# Fitting a nanobody to an ATP synthase delta/epsilon domain

A surface of strands and loops that mixes greasy side chains with acidic ones poses a chemical trade-off: covering nonpolar groups releases water favorably, while burying a carboxylate is costly unless it finds a partner. The target here, a bacterial protein containing the N-terminal domain of the ATP synthase F1 delta/epsilon subunit, presented such a surface to a 119-residue nanobody. All structures and binding effects below were computed, and none was measured.

Target sequence: MAVAGKLSLEVITPQGVAVREEVDSVVAPGVEGYLEVLPGHTTFLSALQVGQLSYVKDGQERFFRVGEGVLEVLEDRVLVLVESADPIENSGL

Starting nanobody: EVQLVESGGGLVQPGGSLRLSCAASGFTFSFLPMSWVRQAPGKGLEWVATIFRDPSYSDYVDSVKGRFTISRDNAKKSLYLQMNSLRAEDTAVYYCAKLVSGGGGIAYRGQGTLVTVSS

Numbering runs sequentially along each chain and follows no antibody scheme. Each round made swaps in the binding loops (CDRs) of the parent sequence, the best nanobody so far, and only improvements were carried forward.

## Round 1: Asp59Phe and Val100His

Asp59 in CDR2 and Val100 in CDR3 had no assignable partners, because the starting nanobody could not be placed reliably on the target. If these swaps were made, predicted binding would be compromised. The variant's placement was also uncertain, leaving no structural explanation.

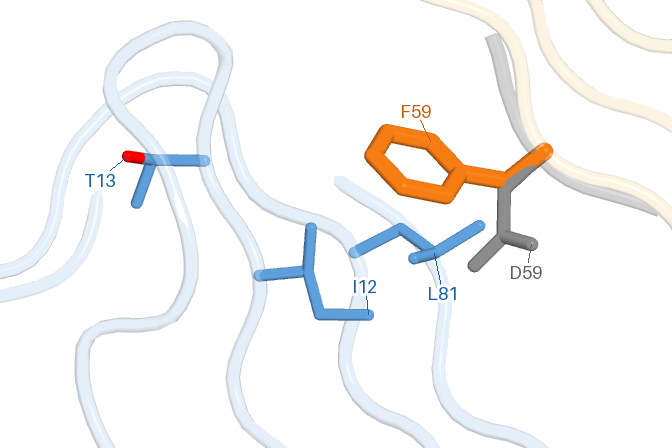
Asp59Phe near target Ile12, Thr13 and Leu81, with the parent laid onto the variant's pose (old side chain gray, new orange, target residues blue). Each close-up shows one of several predicted models, with close polar atoms joined by dashes; the description keeps to bonds found in a majority of the models.

## Round 2: Leu99Glu and Ser101Ala

These swaps added a charge and removed a hydroxyl in CDR3, whose contacts were unknown. In this variant, the modelled bond with the target was weaker than in the parent sequence. No dependable pose emerged to show why.

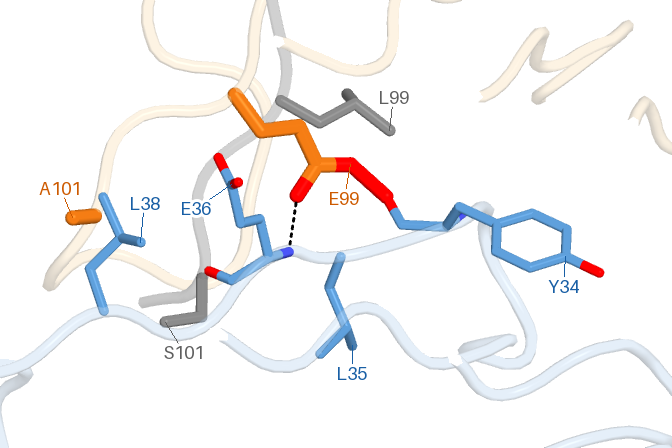
Leu99Glu and Ser101Ala near target Tyr34, Glu36 and Leu38, with the parent laid onto the variant's pose.

## Round 3: Asp54His

An imidazole ring replaced a small CDR2 carboxylate with no established partner. Think of Asp54His as a downgrade to predicted binding. The complex stayed ill defined, so charge and size could not be separated as causes.

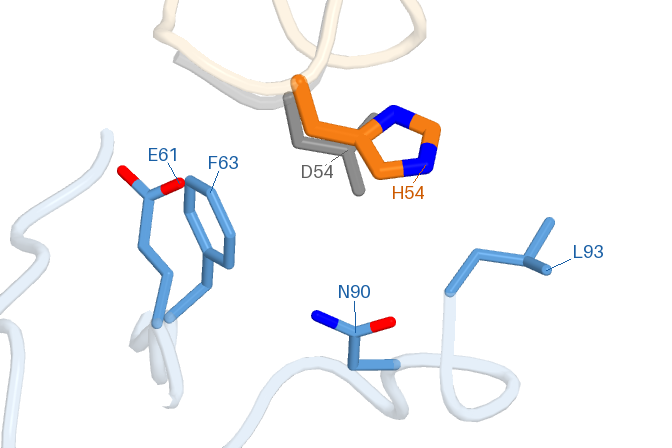
Asp54His near target Glu61, Phe63, Asn90 and Leu93.

## Round 4: Phe52Ile, Tyr57Phe and Gly102Asn

Two CDR2 aromatics and a CDR3 glycine changed, all with undetermined contacts. With these swaps, computed binding was compromised. An uncertain pose again left the cause open.

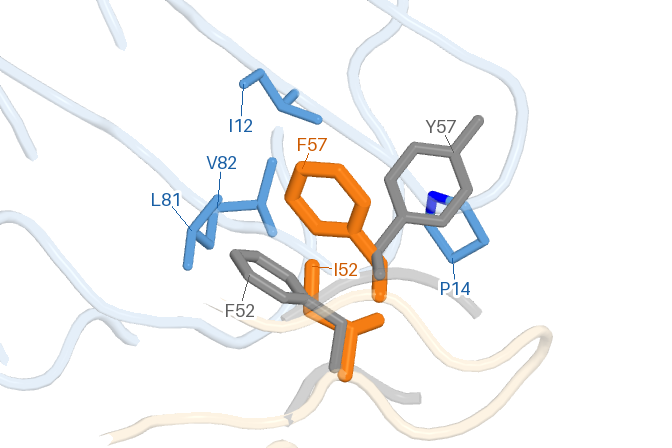
Phe52Ile and Tyr57Phe near target Ile12, Pro14 and Leu81, with the parent laid onto the variant's pose.

## Round 5: Ser101Ile and Ile106Pro

Neither CDR3 residue had known partners. In this variant, predicted binding was stronger than before, and it became the parent sequence.

A credible pose now appeared. Ile101 rested against target Leu35, Thr42 and Phe44, and its backbone hydrogen-bonded to the backbones of target Glu36 and Leu38. Pro106 made no lasting contact but may have stiffened the loop. Either swap could have been responsible.

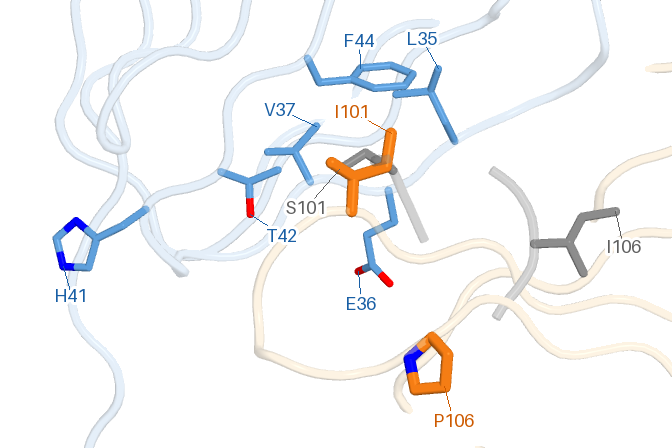
Ser101Ile and Ile106Pro with target Leu35, Glu36, Thr42 and Phe44.

## Round 6: Phe52Leu and Tyr57Leu

In CDR2, Phe52 sat among target Val27, Tyr34, Gln52, Ser54 and Phe63, while Tyr57 lay against target Phe63 and Ile88. Think of this pair as a large downgrade to modelled binding. The defined pose vanished, suggesting that leucine's greasiness could not replace a flat ring at one or both positions.

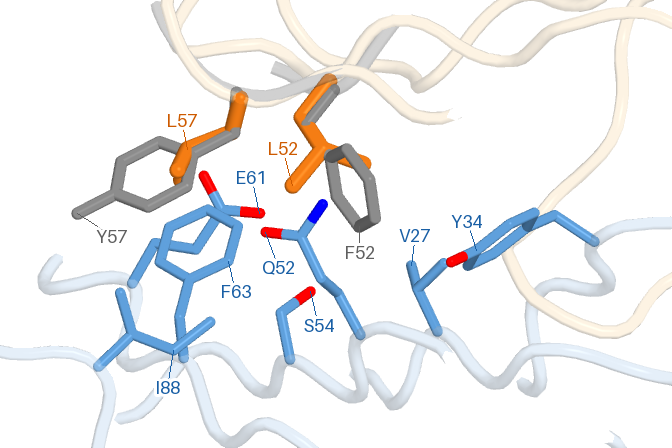
Phe52Leu and Tyr57Leu laid onto the parent's pose, with target Val27, Tyr34, Phe63 and Ile88.

## Round 7: Asp54Asn, Ser56Asn and Gly103Asp

Asp54 touched target Phe63 and made a backbone hydrogen bond to target Glu61. Nearby Ser56 had no regular partner, and CDR3's Gly103 paired backbones with target Pro39. If these swaps were made, predicted binding would be about the same, so the parent sequence stayed.

Asn54 kept the aspartate's contacts, which apparently needed no charge. Asp103 lost the backbone pairing and only grazed target Leu38 and Pro39.

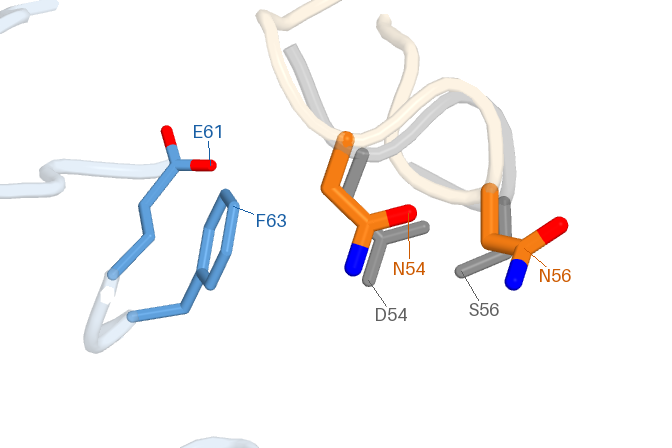
Asp54Asn and Ser56Asn with target Glu61 and Phe63.

## Round 8: Arg53Met

Arg53 in CDR2 lay against target Glu61. In the Arg53Met variant, the computed bond with the target was weaker than in the parent sequence.

Met53 still touched that glutamate and added a backbone hydrogen bond to it, but binder Phe52 lost target Gln52 and binder Asp54 lost target Phe63. A positive charge beside the acid may have helped position the loop.

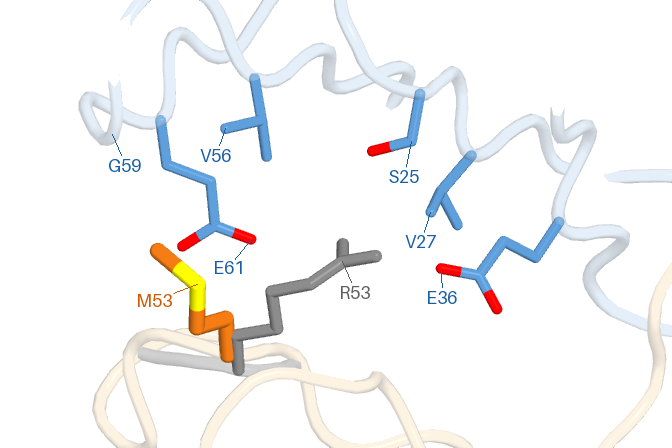
Arg53Met with target Val27, Val56 and Glu61.

## Round 9: Phe52Met and Tyr57Trp

Phe52 occupied the patch around target Val27, Tyr34 and Phe63, and Tyr57 met target Phe63 and Ile88. These swaps amounted to a large downgrade to predicted binding. No reliable placement survived, perhaps because methionine was too flexible, tryptophan too bulky, or both.

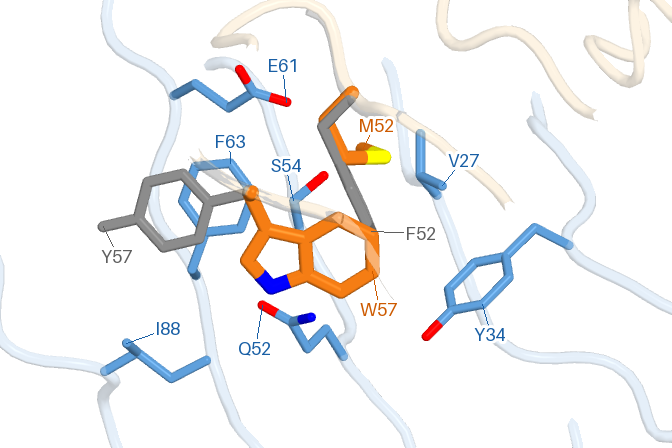
Phe52Met and Tyr57Trp laid onto the parent's pose, with target Tyr34, Phe63 and Ile88.

## Round 10: Pro33Ala, Ile101Ser and Gly103Tyr

Pro33 in CDR1 touched target Val27 and Glu36. Ile101 held its contacts from round 5, and Gly103 its bond to target Pro39. With these swaps, modelled binding was improved, and all three were carried forward.

Ala33 kept target Val27, Tyr103 leaned on target Thr42, and the restored Ser101 only brushed the surface. Binder Leu99 lost its backbone pairing with target Glu36, and binder Val100 left target Leu38. With so much lost, the contacts did not readily explain the gain.

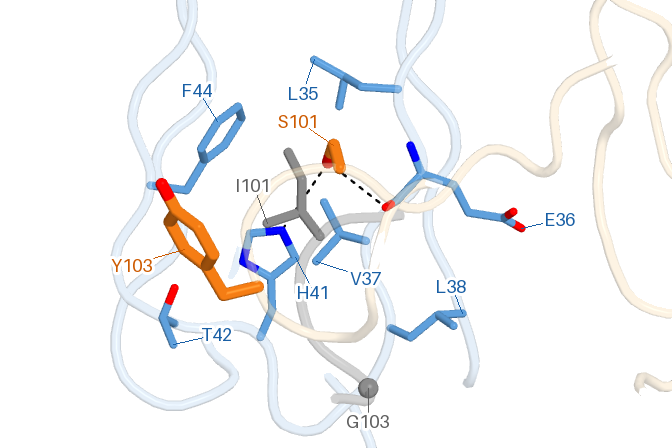
Ile101Ser and Gly103Tyr with target Leu35, His41, Thr42 and Phe44.

## Round 11: Tyr57Ile and Leu99Glu

Tyr57 contacted target Phe63 and Ile88, and Leu99 covered target Tyr34 and Glu36. In this variant, predicted binding was far weaker than in the parent sequence. The pose became uncertain. Repulsion between the new glutamate and target Glu36 was one plausible cause, and the missing ring another.

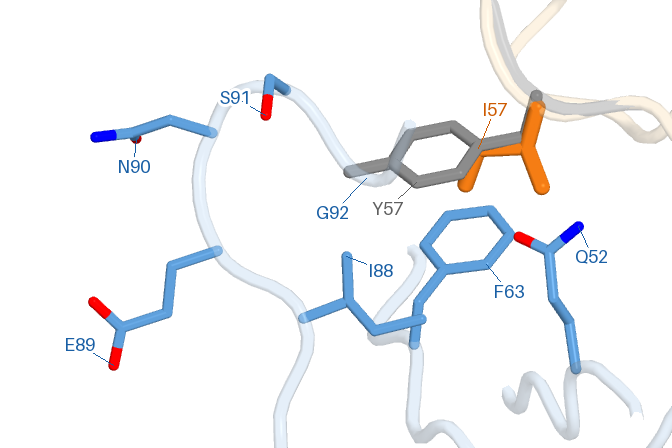
Tyr57Ile laid onto the parent's pose, with target Gln52, Phe63 and Ile88.

## Round 12: Tyr57Leu, Ser101Asp and Gly104Ala

Tyr57 rested on target Phe63 and Ile88. In CDR3, Ser101 skimmed target Leu35, Glu36, His41 and Phe44, and Gly104 just reached target Thr42. Think of this set as a large downgrade to computed binding. The binder could no longer be placed securely, possibly because it lost a ring or gained an acid near target Glu36.

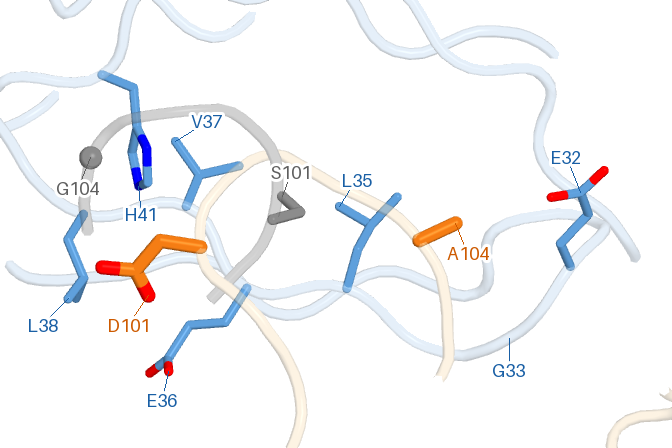
Ser101Asp and Gly104Ala with target Leu35, Glu36 and His41.

## Round 13: Phe52Ser

Phe52, nestled among target Val27, Tyr34, Gln52, Ser54 and Phe63, was changed alone. If this swap were made, predicted binding would be severely compromised. No trustworthy pose remained. Small, polar serine presumably left the patch uncovered, consistent with the setbacks in other variants lacking this phenylalanine.

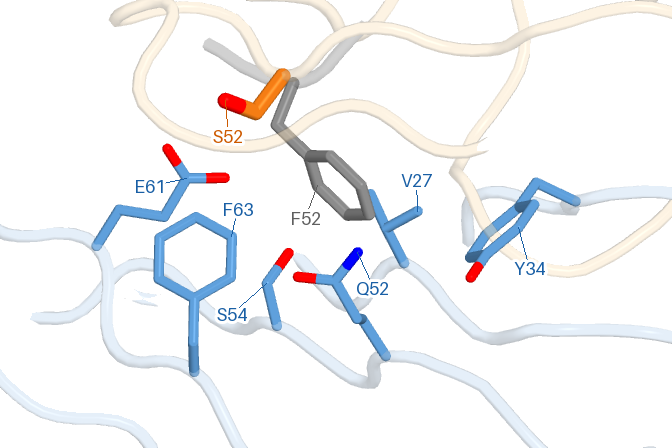
Phe52Ser laid onto the parent's pose, with target Val27, Tyr34 and Phe63.

## Round 14: Thr50Trp and Tyr57Phe

Thr50 in CDR2 touched target Tyr34, and Tyr57 touched target Phe63 and Ile88. In this variant, the modelled bond was far weaker than in the parent sequence. Its placement was unresolved. Tryptophan may have crowded target Tyr34, although the hydroxyl lost from binder position 57 could also have mattered.

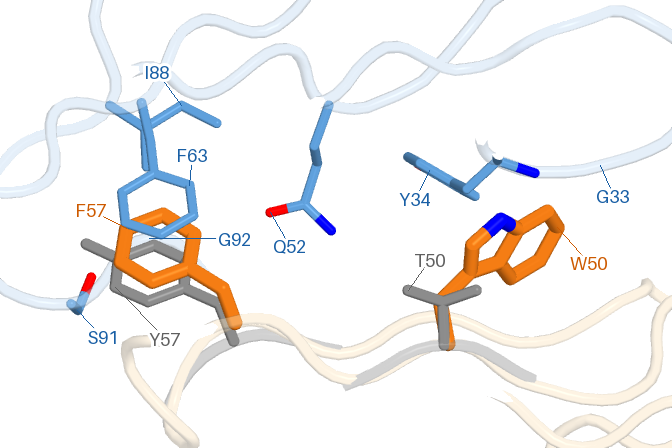
Thr50Trp and Tyr57Phe laid onto the parent's pose, with target Tyr34, Phe63 and Ile88.

## Round 15: Ser56Arg, Asp59Phe and Leu99Tyr

Ser56 had no persistent contact, Asp59 touched and hydrogen-bonded to target Tyr34, and Leu99 lay on target Tyr34 and Glu36. Together the swaps were a large downgrade to expected binding. The pose lost definition, perhaps because two new rings crowded target Tyr34 as it lost a hydrogen-bond partner.

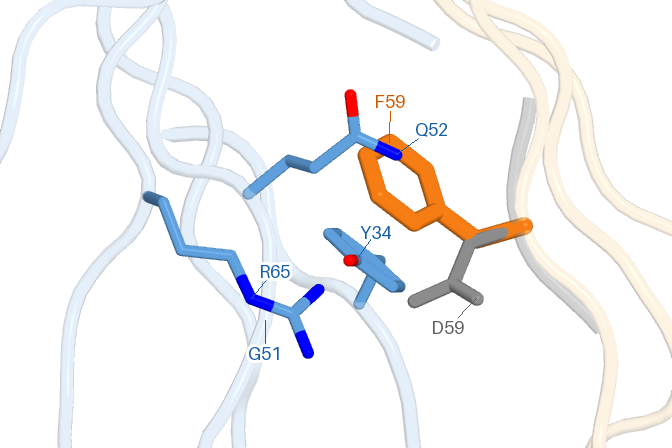
Asp59Phe laid onto the parent's pose, with target Tyr34, Gln52 and Arg65.

## Round 16: Leu32His

Leu32 in CDR1 made only glancing contact with target Glu36 and Leu38. With this swap, predicted binding was greatly improved, and the variant became the parent sequence.

His32 settled against target Glu36 and hydrogen-bonded to it. Leucine offers an acid nothing in exchange for displaced water, whereas histidine can donate a hydrogen bond, which probably explained the gain.

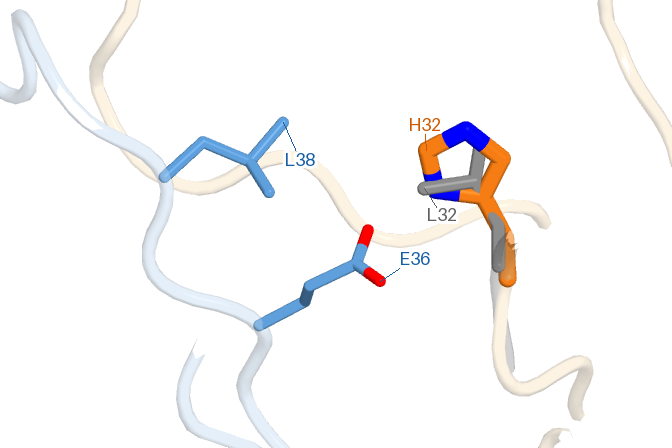
Leu32His with target Glu36 and Leu38.

## Round 17: Thr50Ser and Arg53Asn

Thr50 met target Tyr34, and Arg53 now reached target Val56 as well as Glu61. In this variant, computed binding was weaker than in the parent sequence.

Ser50 kept its contact. Asn53 retained target Glu61 and added a backbone hydrogen bond to it, but lost target Val56. As with methionine, the missing charge may have mattered, though Thr50Ser could have contributed.

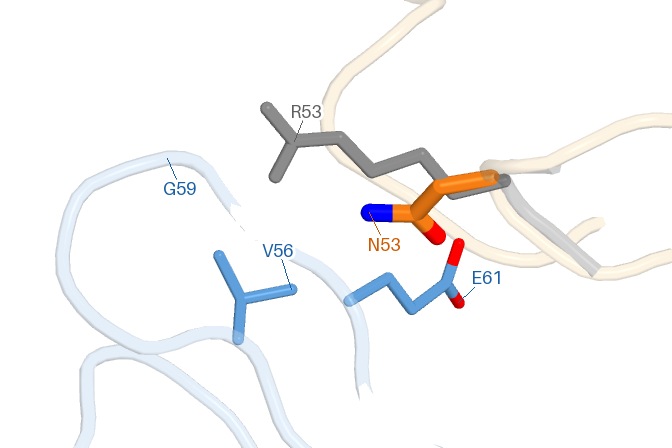
Arg53Asn with target Val56, Gly59 and Glu61.

## Round 18: Phe52Tyr and Asp54Phe

Phe52 filled the patch around target Val27, Tyr34 and Phe63, and Asp54 engaged target Glu61 and Phe63. Think of this pair as a large downgrade to predicted binding. No convincing pose remained. The added hydroxyl may not have fitted, or binder position 54 may have disfavored rings, as histidine had hinted.

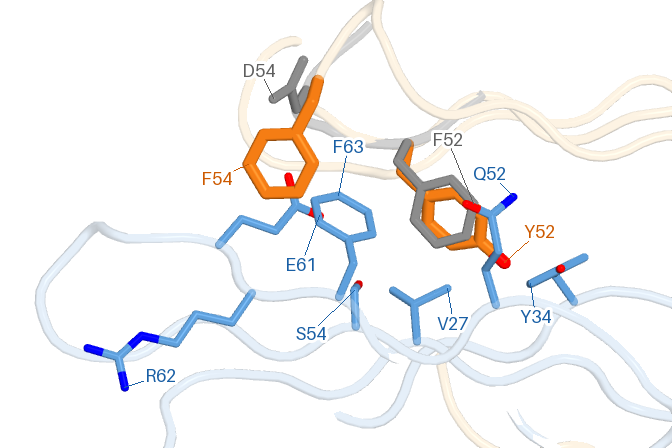
Phe52Tyr and Asp54Phe laid onto the parent's pose, with target Tyr34, Glu61 and Phe63.

## Round 19: Tyr57Gly and Lys98Arg

Tyr57 lay on target Phe63, while Lys98 in CDR3 lightly met target Glu36. If these swaps were made, modelled binding would be severely compromised. Gly57 held no lasting contact, and Arg98 remained as marginal as lysine. Losing the ring was the likelier cause, although it was not tested alone.

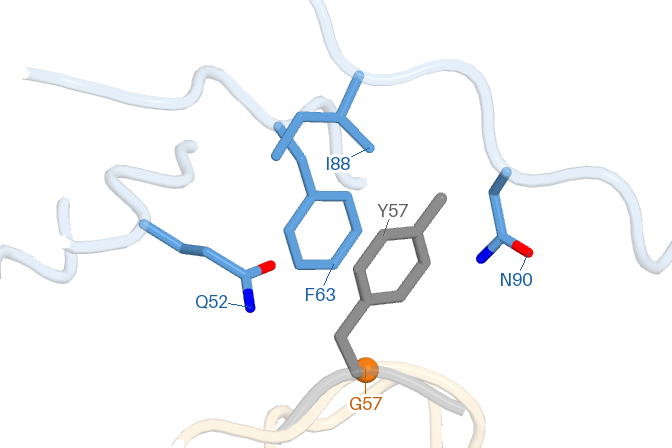
Tyr57Gly with target Gln52, Phe63, Ile88 and Asn90.

## The resulting nanobody

The best design was the round 16 variant, predicted to bind far better than the start. It carried Leu32His, Pro33Ala, Gly103Tyr and Ile106Pro, with position 101 back at serine, and its modelled interface was well defined.

Final sequence: EVQLVESGGGLVQPGGSLRLSCAASGFTFSFHAMSWVRQAPGKGLEWVATIFRDPSYSDYVDSVKGRFTISRDNAKKSLYLQMNSLRAEDTAVYYCAKLVSGYGGPAYRGQGTLVTVSS

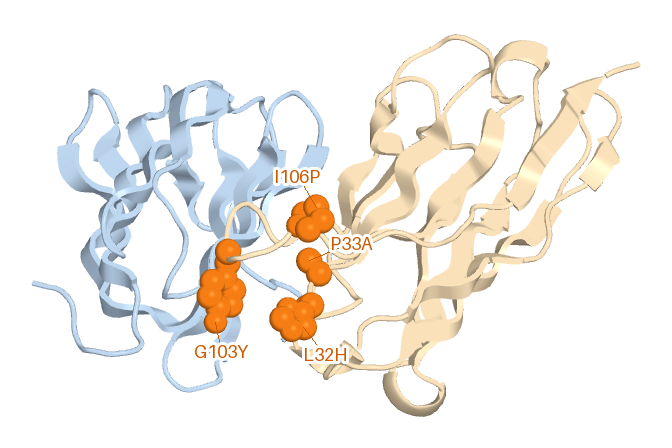
The whole final complex, with the target pale blue, the binder pale orange and side chains that differ from the start as orange spheres.

## What this target wants from a binder

The predictions favored CDR2 aromatics against the target's strands. The clearest case was Phe52, among target Val27, Tyr34 and Phe63. Tyr57 on target Phe63 also appeared important, although it was only ever swapped alongside other residues. Target Tyr34 was further enclosed by the binder's framework Trp47, compact Thr50, hydrogen-bonding Asp59 and aliphatic Leu99.

At the target's acids, the predictions favored complementary partners: a hydrogen-bonding histidine at binder position 32 for Glu36, and a long, positive arginine at 53 for Glu61. Binder position 54 appeared to accept aspartate or asparagine. In the final model, binder Ala33 met target Val27, while binder Ser101 and Tyr103 met target His41 and Gly40 respectively. Their individual worth, like that of Pro106, remained unresolved.

The predictions argued against replacing Phe52, Arg53 or Tyr57, or returning to leucine at 32. More tentatively, since the evidence came mostly from combined swaps, they disfavored bulky rings at binder positions 50, 54, 59 and 99, and acids at 99 or 101 near target Glu36.